# Mutating a nanobody against ATP synthase subunit epsilon

The target was F0F1 ATP synthase subunit epsilon from an Omnitrophica bacterium.

Target sequence: MEPFYELKVLTPKGAVYAGQVIHALVPAEDGFIGVLANHAPYVSSSSGGRFEVRERNDHLIKFRAGAGFFEVANNQATFFTQTWEPL

Starting nanobody, numbered sequentially like the target: QVQLVESGGGVVQAGGSLRLSCAASGSIDSIDLMAWYRQAPGNVRRLVAAITNLLGFTNYEDSVRGRFTISRDNAENTVSLQMNSLKPEDTAIYYCNVITQDPDEGEVYTSWGQGTQVTVSS

Modelled complex:
Amino acid sequence: MEPFYELKVLTPKGAVYAGQVIHALVPAEDGFIGVLANHAPYVSSSSGGRFEVRERNDHLIKFRAGAGFFEVANNQATFFTQTWEPL
Amino acid sequence: QVQLVESGGGVVQAGGSLRLSCAASGSIDSIDLMAWYRQAPGNVRRLVAAITNLLGFTNYEDSVRGRFTISRDNAENTVSLQMNSLKPEDTAIYYCNVITQDPDEGEVYTSWGQGTQVTVSS
């Protein structure tokens, strides 16, 4: 079983994504970052852009995210953003 | 259900200071984020500052960085915004926002205050 973590995407209107993921491509301040399970504590602002998740069933899902900020620690990740659209 | 009580708004001269406060009460077992937004006339509501629970990360709109300080008191479930060196362009209605999650069900709740007016005169 590949390691996974919990990812939530929250907007001011509520949660728009929640799932168990093995990898996420996150549009961080200085570029895209790849986030795997057991990632060290990390936080960054984001200008938005492509946000991709690879879920536990190995499905890749792509989204367009608005500006916000991302944090991960203890296998819990949250992206706080203004907008979120499937691609 | 979270109730938010905002205070601290008012009228101030440019260069002055105000401190906004927002107290959260009710079902507040896990607050993920506390934030301040503002809305000037004819504009959309925009994020001013936020502070996260997990890592205590603070984020600021560029135009207020260095002048505004967001802080959080977990014992009182309050978030404050210290606003220094105020400018006329800071004039807006300021809204408190909290995002909470039910620890048992995972439900995410978004709560807004009624808003408090800040007016900065020249």

All structures and binding effects here were computed, and none was measured.

Round 1. Applied to the starting binder, D32->S + T110->L was predicted to be highly detrimental to binding. In CDR1, D32 had formed a salt bridge with target K8, while T110 in CDR3 had packed against target P12 and hydrogen-bonded to its backbone. Serine lacks the charge and leucine the hydroxyl, but the variant had no reliable pose to show whether either loss mattered. The starting design remained the parent.

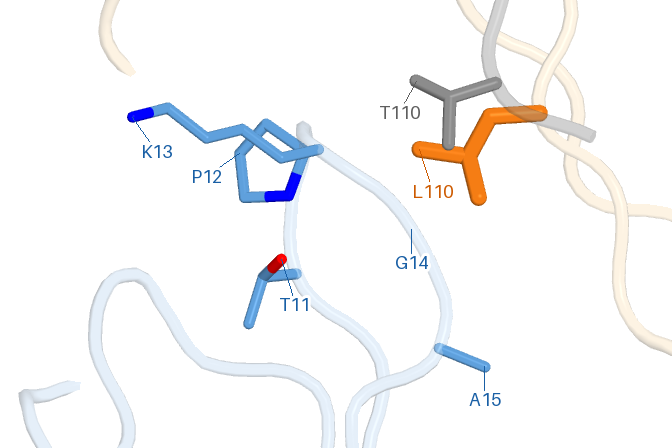
T110->L near target P12, K13 and G14, with the old side chain gray, the new one orange and target residues blue. In every panel, a dashed line is a polar contact in that particular model; the text goes by what most predictions agree on, which may be fewer bonds.

Round 2. L54->Y + L55->P + F57->L + I99->L was expected to weaken the complex greatly and was dropped. In CDR2, L54 had lain against target E71 and A73, L55 had made a backbone hydrogen bond to E71, and F57 had covered target V43 and F69. I99 in CDR3 had touched target L10. Proline has no backbone NH to donate, a possible cause, although the variant could not be placed with confidence.

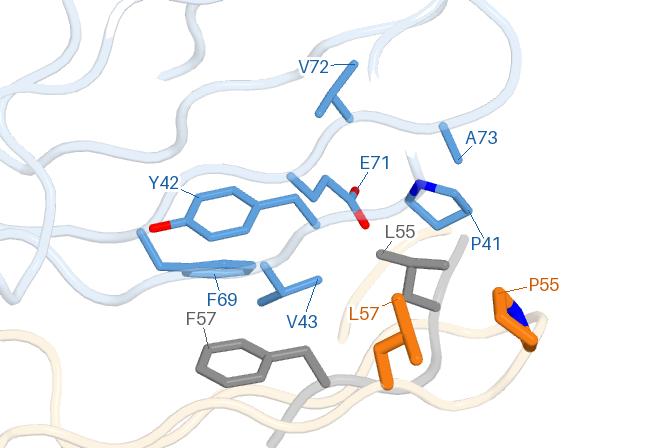
F57->L and L55->P near target V43, F69 and E71.

Round 3. The L54->M + Q101->A + V108->L variant was predicted to bind worse, and the parent stayed. Alanine could not reproduce the hydrogen bond from Q101 in CDR3 to target K8. The other mutations reshaped hydrophobic side chains, including V108 against target L10 and A15. An uncertain pose left the cause open.

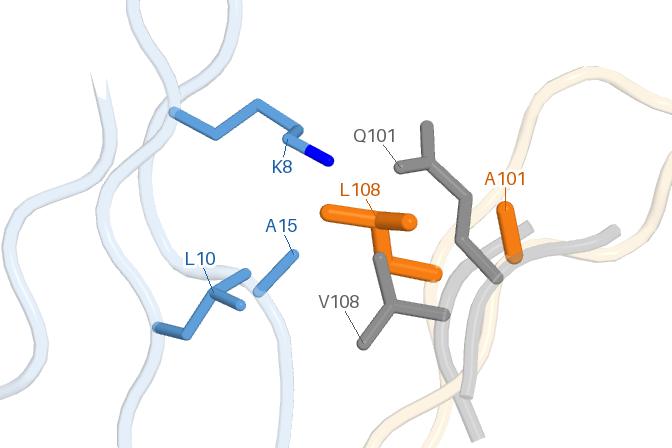
V108->L and Q101->A near target K8, L10 and A15.

Round 4. The prediction for D32->E + L54->I + L55->F + I99->V was severely impaired binding, so it was discarded. The charge facing target K8 was kept on a longer side chain, and the residues contacting target E71, A73 and L10 stayed hydrophobic. Preserving chemical class was apparently not enough, though no trustworthy pose showed why.

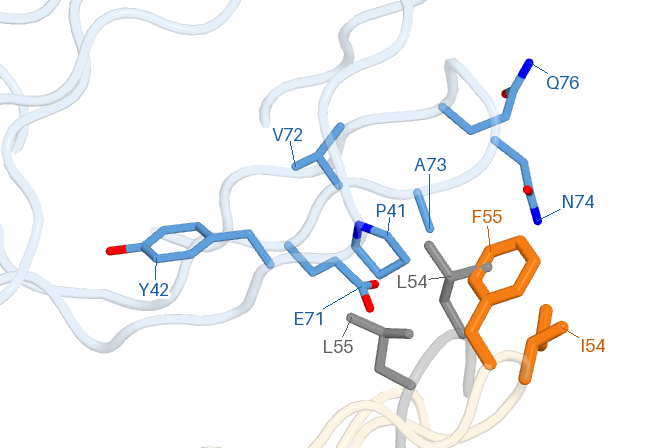
L55->F and L54->I near target E71, V72 and A73.

Round 5. For D32->N + L54->F + Q101->T + T110->S, predicted affinity was far below the parent's, and the set was rejected. It neutralized the salt-bridge partner of target K8, shortened its hydrogen-bond partner, put a ring beside target A73 and removed a methyl group near target P12. The binding mode was unresolved, so no single mutation could be blamed.

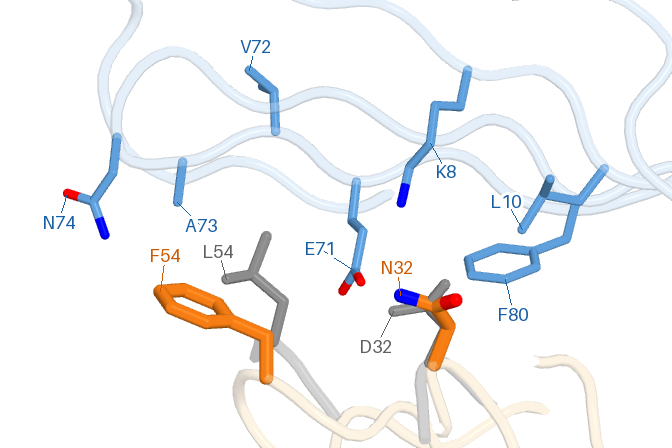
L54->F and D32->N near target K8, E71 and A73, with the variant laid onto the parent's pose.

Round 6. With L55->F + F57->Y + I99->L, modelled binding worsened sharply and the parent was retained. The set added bulk near target E71, a hydroxyl to the ring on target V43 and F69, and different branching at target L10. Poor fit was plausible, but no dependable pose emerged.

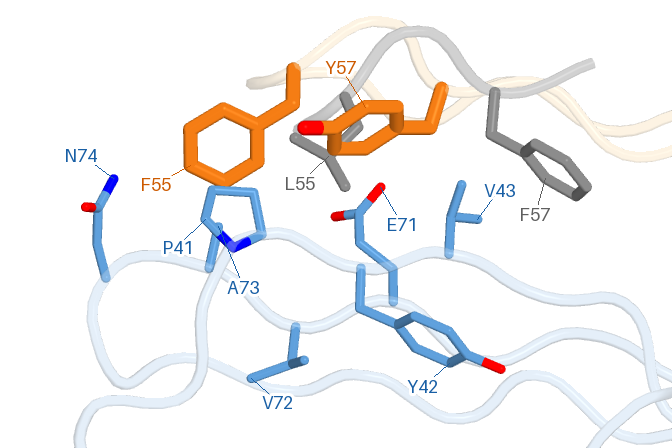
L55->F and F57->Y near target V43, E71 and A73.

Round 7. On its own, L54->A was predicted to be highly detrimental and was not kept. Alanine would offer little of the surface that leucine had laid against target E71 and A73. Although the new pose was uncertain, this single mutation suggested that the interface depended on that packing.

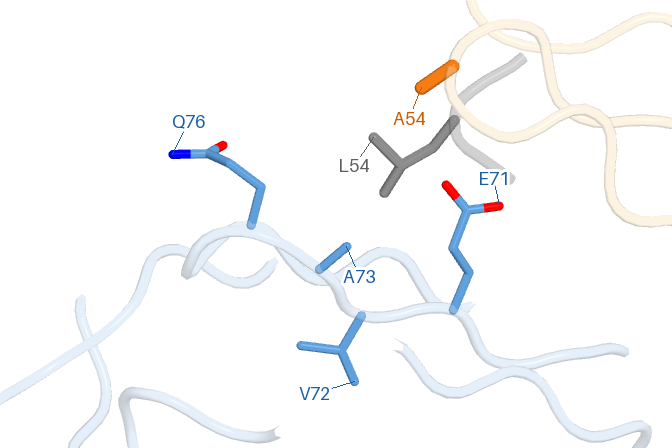
L54->A near target E71 and A73.

Round 8. N53->G was expected to strengthen the complex and became the parent. This CDR2 asparagine had made no persistent target contact, and glycine only grazed target E71. Elsewhere, binder D32 gained packing on target L10 and L55 on target V43, while I99 and T110 lost theirs on target L10 and P12. Glycine permits unusual backbone angles, so it may have let the loop settle better.

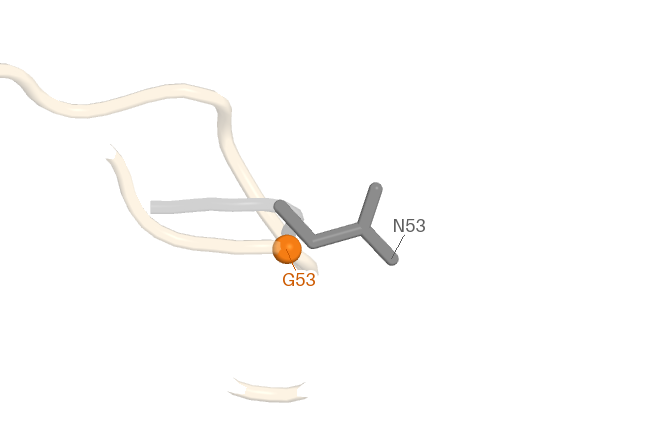
N53->G, with no target residue close enough to be drawn.

Round 9. The D32->Y + Y109->E variant was predicted to bind better and was carried forward. Tyrosine gave up the salt bridge to target K8 and instead packed against target K8, L10 and F80. A ring can cover both the aliphatic stem of lysine and nearby hydrophobic residues, which might explain why this set succeeded where those with serine, glutamate or asparagine had not. Position 109 in CDR3 held no steady contact before or after, but its contribution was not isolated. Binder V108 also reached target K8, and T110 packed on target P12 again.

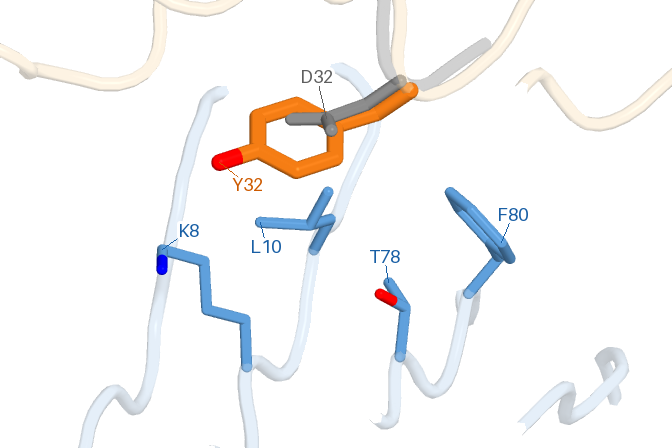
D32->Y near target K8, L10 and F80.

Round 10. For P103->A, the prediction was essentially unaltered binding, and the parent stayed. Neither residue at this CDR3 position engaged the target consistently, and proline's rigidity seemed dispensable.

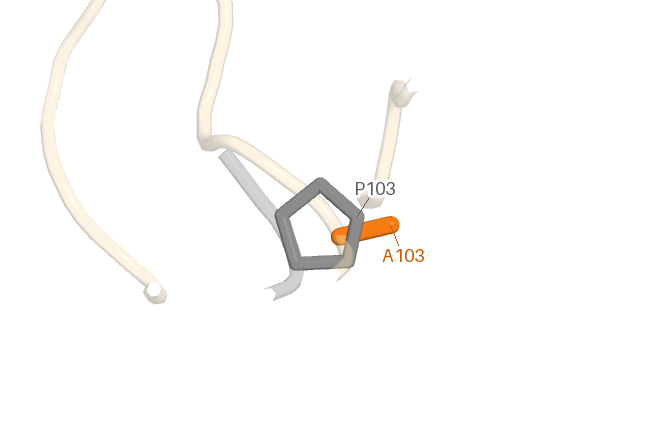
P103->A, with no target residue near enough to be drawn.

Round 11. Predicted affinity for L55->R + N59->S was much lower, so the pair was dropped. Besides its backbone bond to target E71, L55 had packed against target P41, V43 and A73, and N59 in CDR2 had rested on target F69. Arginine may have suited that nonpolar patch poorly, and serine offered less surface, but there was no credible pose to check.

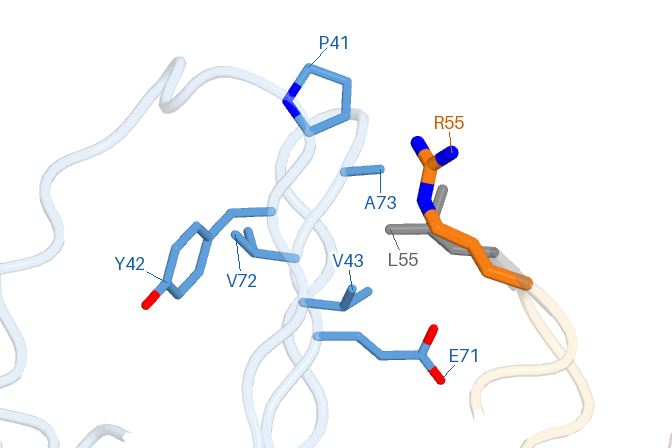
L55->R near target P41, V43, E71 and A73.

Round 12. Modelled binding with L54->R + I99->T worsened greatly, and neither was kept. Arginine packed against and hydrogen-bonded to target Q76, abandoning leucine's packing on target E71 and A73 and its backbone bond to E71. Binder L55 also lost its bond to E71 and its contact with target P41. Position 99 only brushed the target either way. New contacts from framework Y37 and W112 to target P12 apparently could not offset the disturbed CDR2.

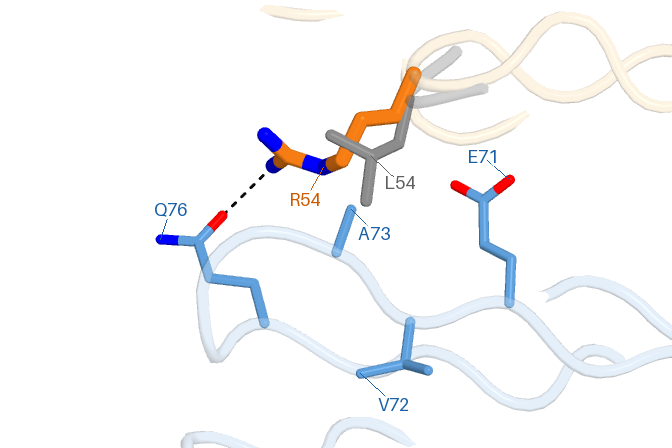
L54->R near target E71, A73 and Q76.

Round 13. Applied to the parent, G56->S was predicted to be roughly neutral and was not adopted. Although it lay between two contacting CDR2 residues, this position made no lasting target contact as glycine or serine, and seemed to have room for a small side chain.

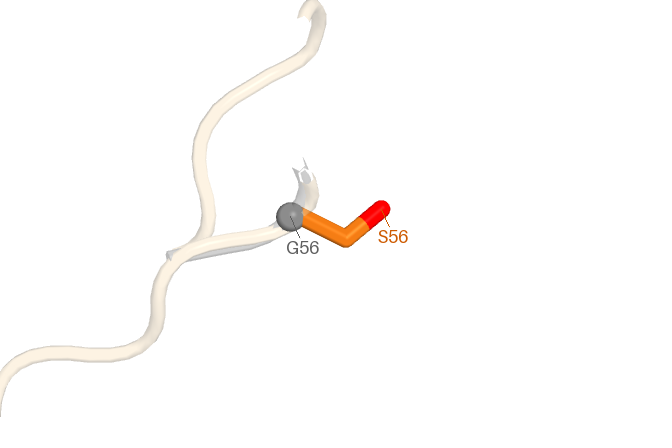
G56->S, with no target residue within drawing range.

Round 14. Q101->E + V108->I + T110->G was expected to strengthen the complex and became the parent. Position 101, no longer bonded to target K8 in the parent, stayed out of steady contact. Isoleucine kept valine's packing on target K8, L10 and A15 with one more carbon. G110 exchanged threonine's contacts with target P12 and G14 for a backbone-to-backbone hydrogen bond with target K13. Binder N97 now packed on P12 and bonded to its backbone, and I99 regained target L10, although L55 lost target P41. Removing the side chain at 110 may have let CDR3 approach more closely, but the three mutations were not separated.

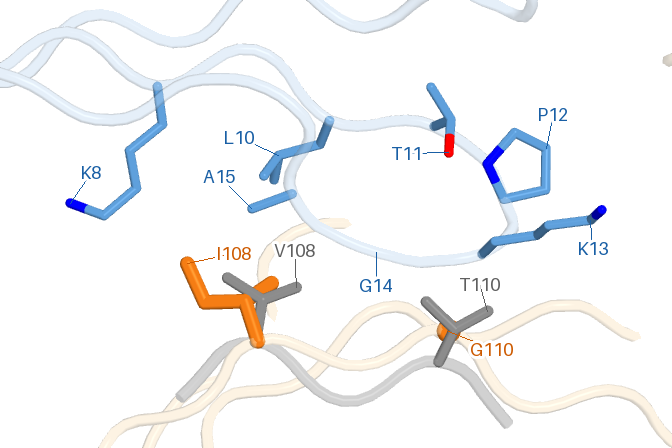
V108->I and T110->G near target L10, P12, K13 and A15.

Round 15. The L55->V + N59->Q variant was predicted to bind worse and was discarded. Valine made only glancing contact with target E71 and A73, losing leucine's packing there and on target V43, along with the backbone bond to E71. Glutamine still rested on target F69, so the shorter residue at 55 was the likelier cause.

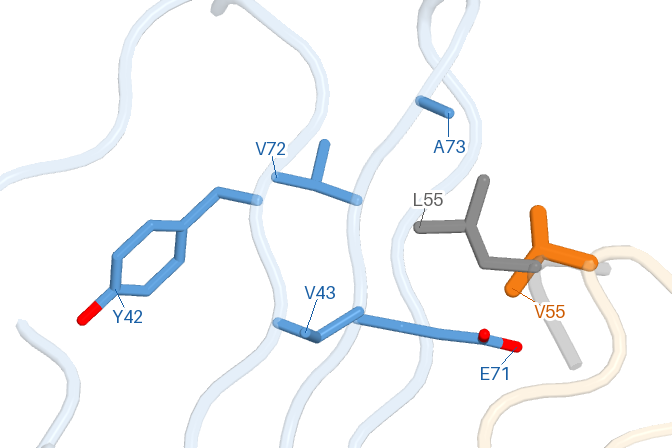
L55->V near target V43, E71 and A73.

Round 16. The prediction for D29->S + S30->R + F57->A + E109->D was improved binding, and all four were carried forward. In CDR1, position 29 stayed clear of the target, while R30 gained a hydrogen bond to target Q76 despite nearing the like charge of target K8. A57 kept target V43 but lost phenylalanine's contacts with target S44 and F69. Position 109 still only skimmed target K13 and G14. The new bond may have helped, but the contacts did not fully explain the gain.

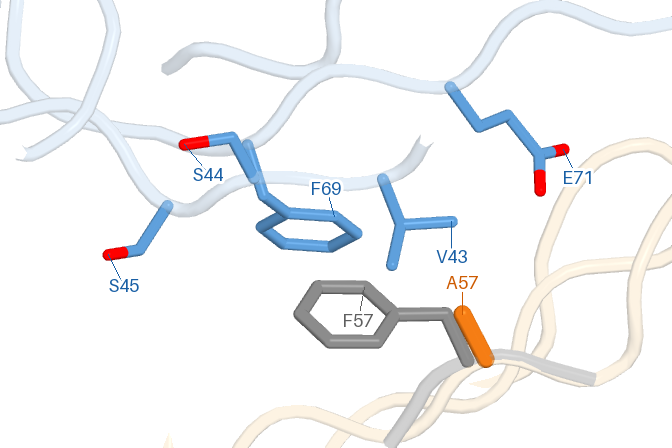
F57->A near target V43, S44 and F69.

Round 17. For L54->I + N59->D + D109->L, predicted affinity was lower, and the parent stood. Isoleucine kept target E71 but traded A73 for Q76, while positions 59 and 109 kept their contacts. Binder R30 lost its bond to Q76, and T52 and I108 lost packing on target F80 and L10, respectively. Meanwhile, I99 reached F80 and I108 gained a backbone bond to target A15. Branching closer to the backbone at 54 may have shifted the fit.

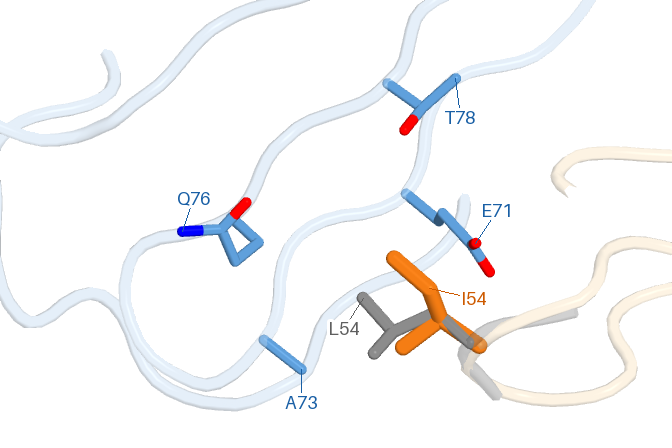
L54->I near target E71, A73 and Q76.

Round 18. With L55->E, modelled binding worsened sharply, and the mutation was rejected. Glutamate retained target A73 but lost both the packing and the backbone bond to target E71. Binder L54 also lost A73, and R30 its bond to target Q76. Repulsion from E71 may have added to a loss of leucine's fit, which no replacement tried had appeared to match.

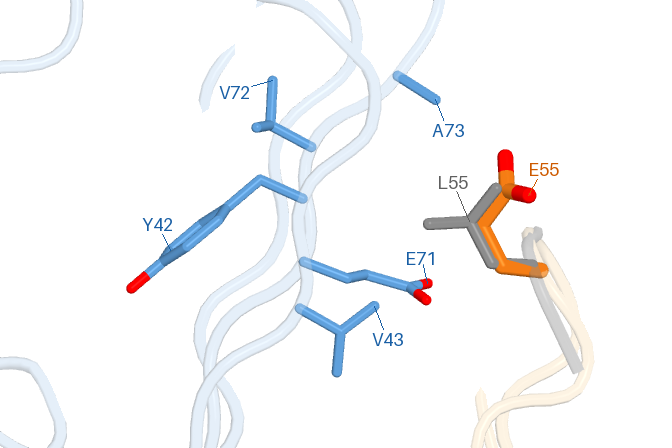
L55->E near target V43, E71 and A73.

The best design came from round 16 and combined the mutations of rounds 8, 9, 14 and 16. It had a confidently modelled interface and was predicted to bind far better than the starting design.

Final sequence: QVQLVESGGGVVQAGGSLRLSCAASGSISRIYLMAWYRQAPGNVRRLVAAITGLLGATNYEDSVRGRFTISRDNAENTVSLQMNSLKPEDTAIYYCNVITEDPDEGEIDGSWGQGTQVTVSS

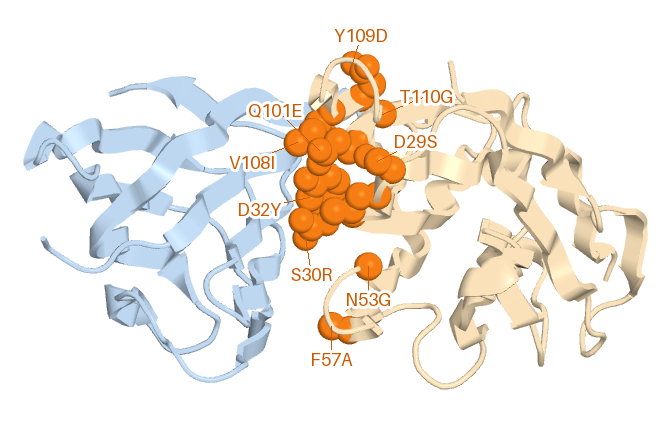
The final complex, with the target pale blue, the binder pale orange and side chains that differ from the start as orange spheres.

The predictions favored hydrophobic cover of the target's strands, secured by hydrogen bonds. Against target E71 and A73, they favored leucine at binder positions 54 and 55, with the backbone bond from 55 to E71 intact. Every variant replacing either leucine was predicted to fare worse, most tellingly the single mutations L54->A and L55->E. Binder L33, A50, T52 and N59 covered target F69, and T52 also bonded to E71. Of these four, only N59 was varied, always in unsuccessful combinations.

At target K8 and L10, the favored design used an aromatic residue at binder 32 and isoleucines at 99 and 108, without needing the salt bridge. At target P12 and K13, it used backbone-directed hydrogen bonds from binder N97 and G110, plus packing from W112. Glycine at binder 53 helped on its own in the predictions, whereas R30 and A57, like Y32, I108 and G110, were supported only in combination. The changes to avoid were shortening, rebranching, enlarging or charging the two CDR2 leucines.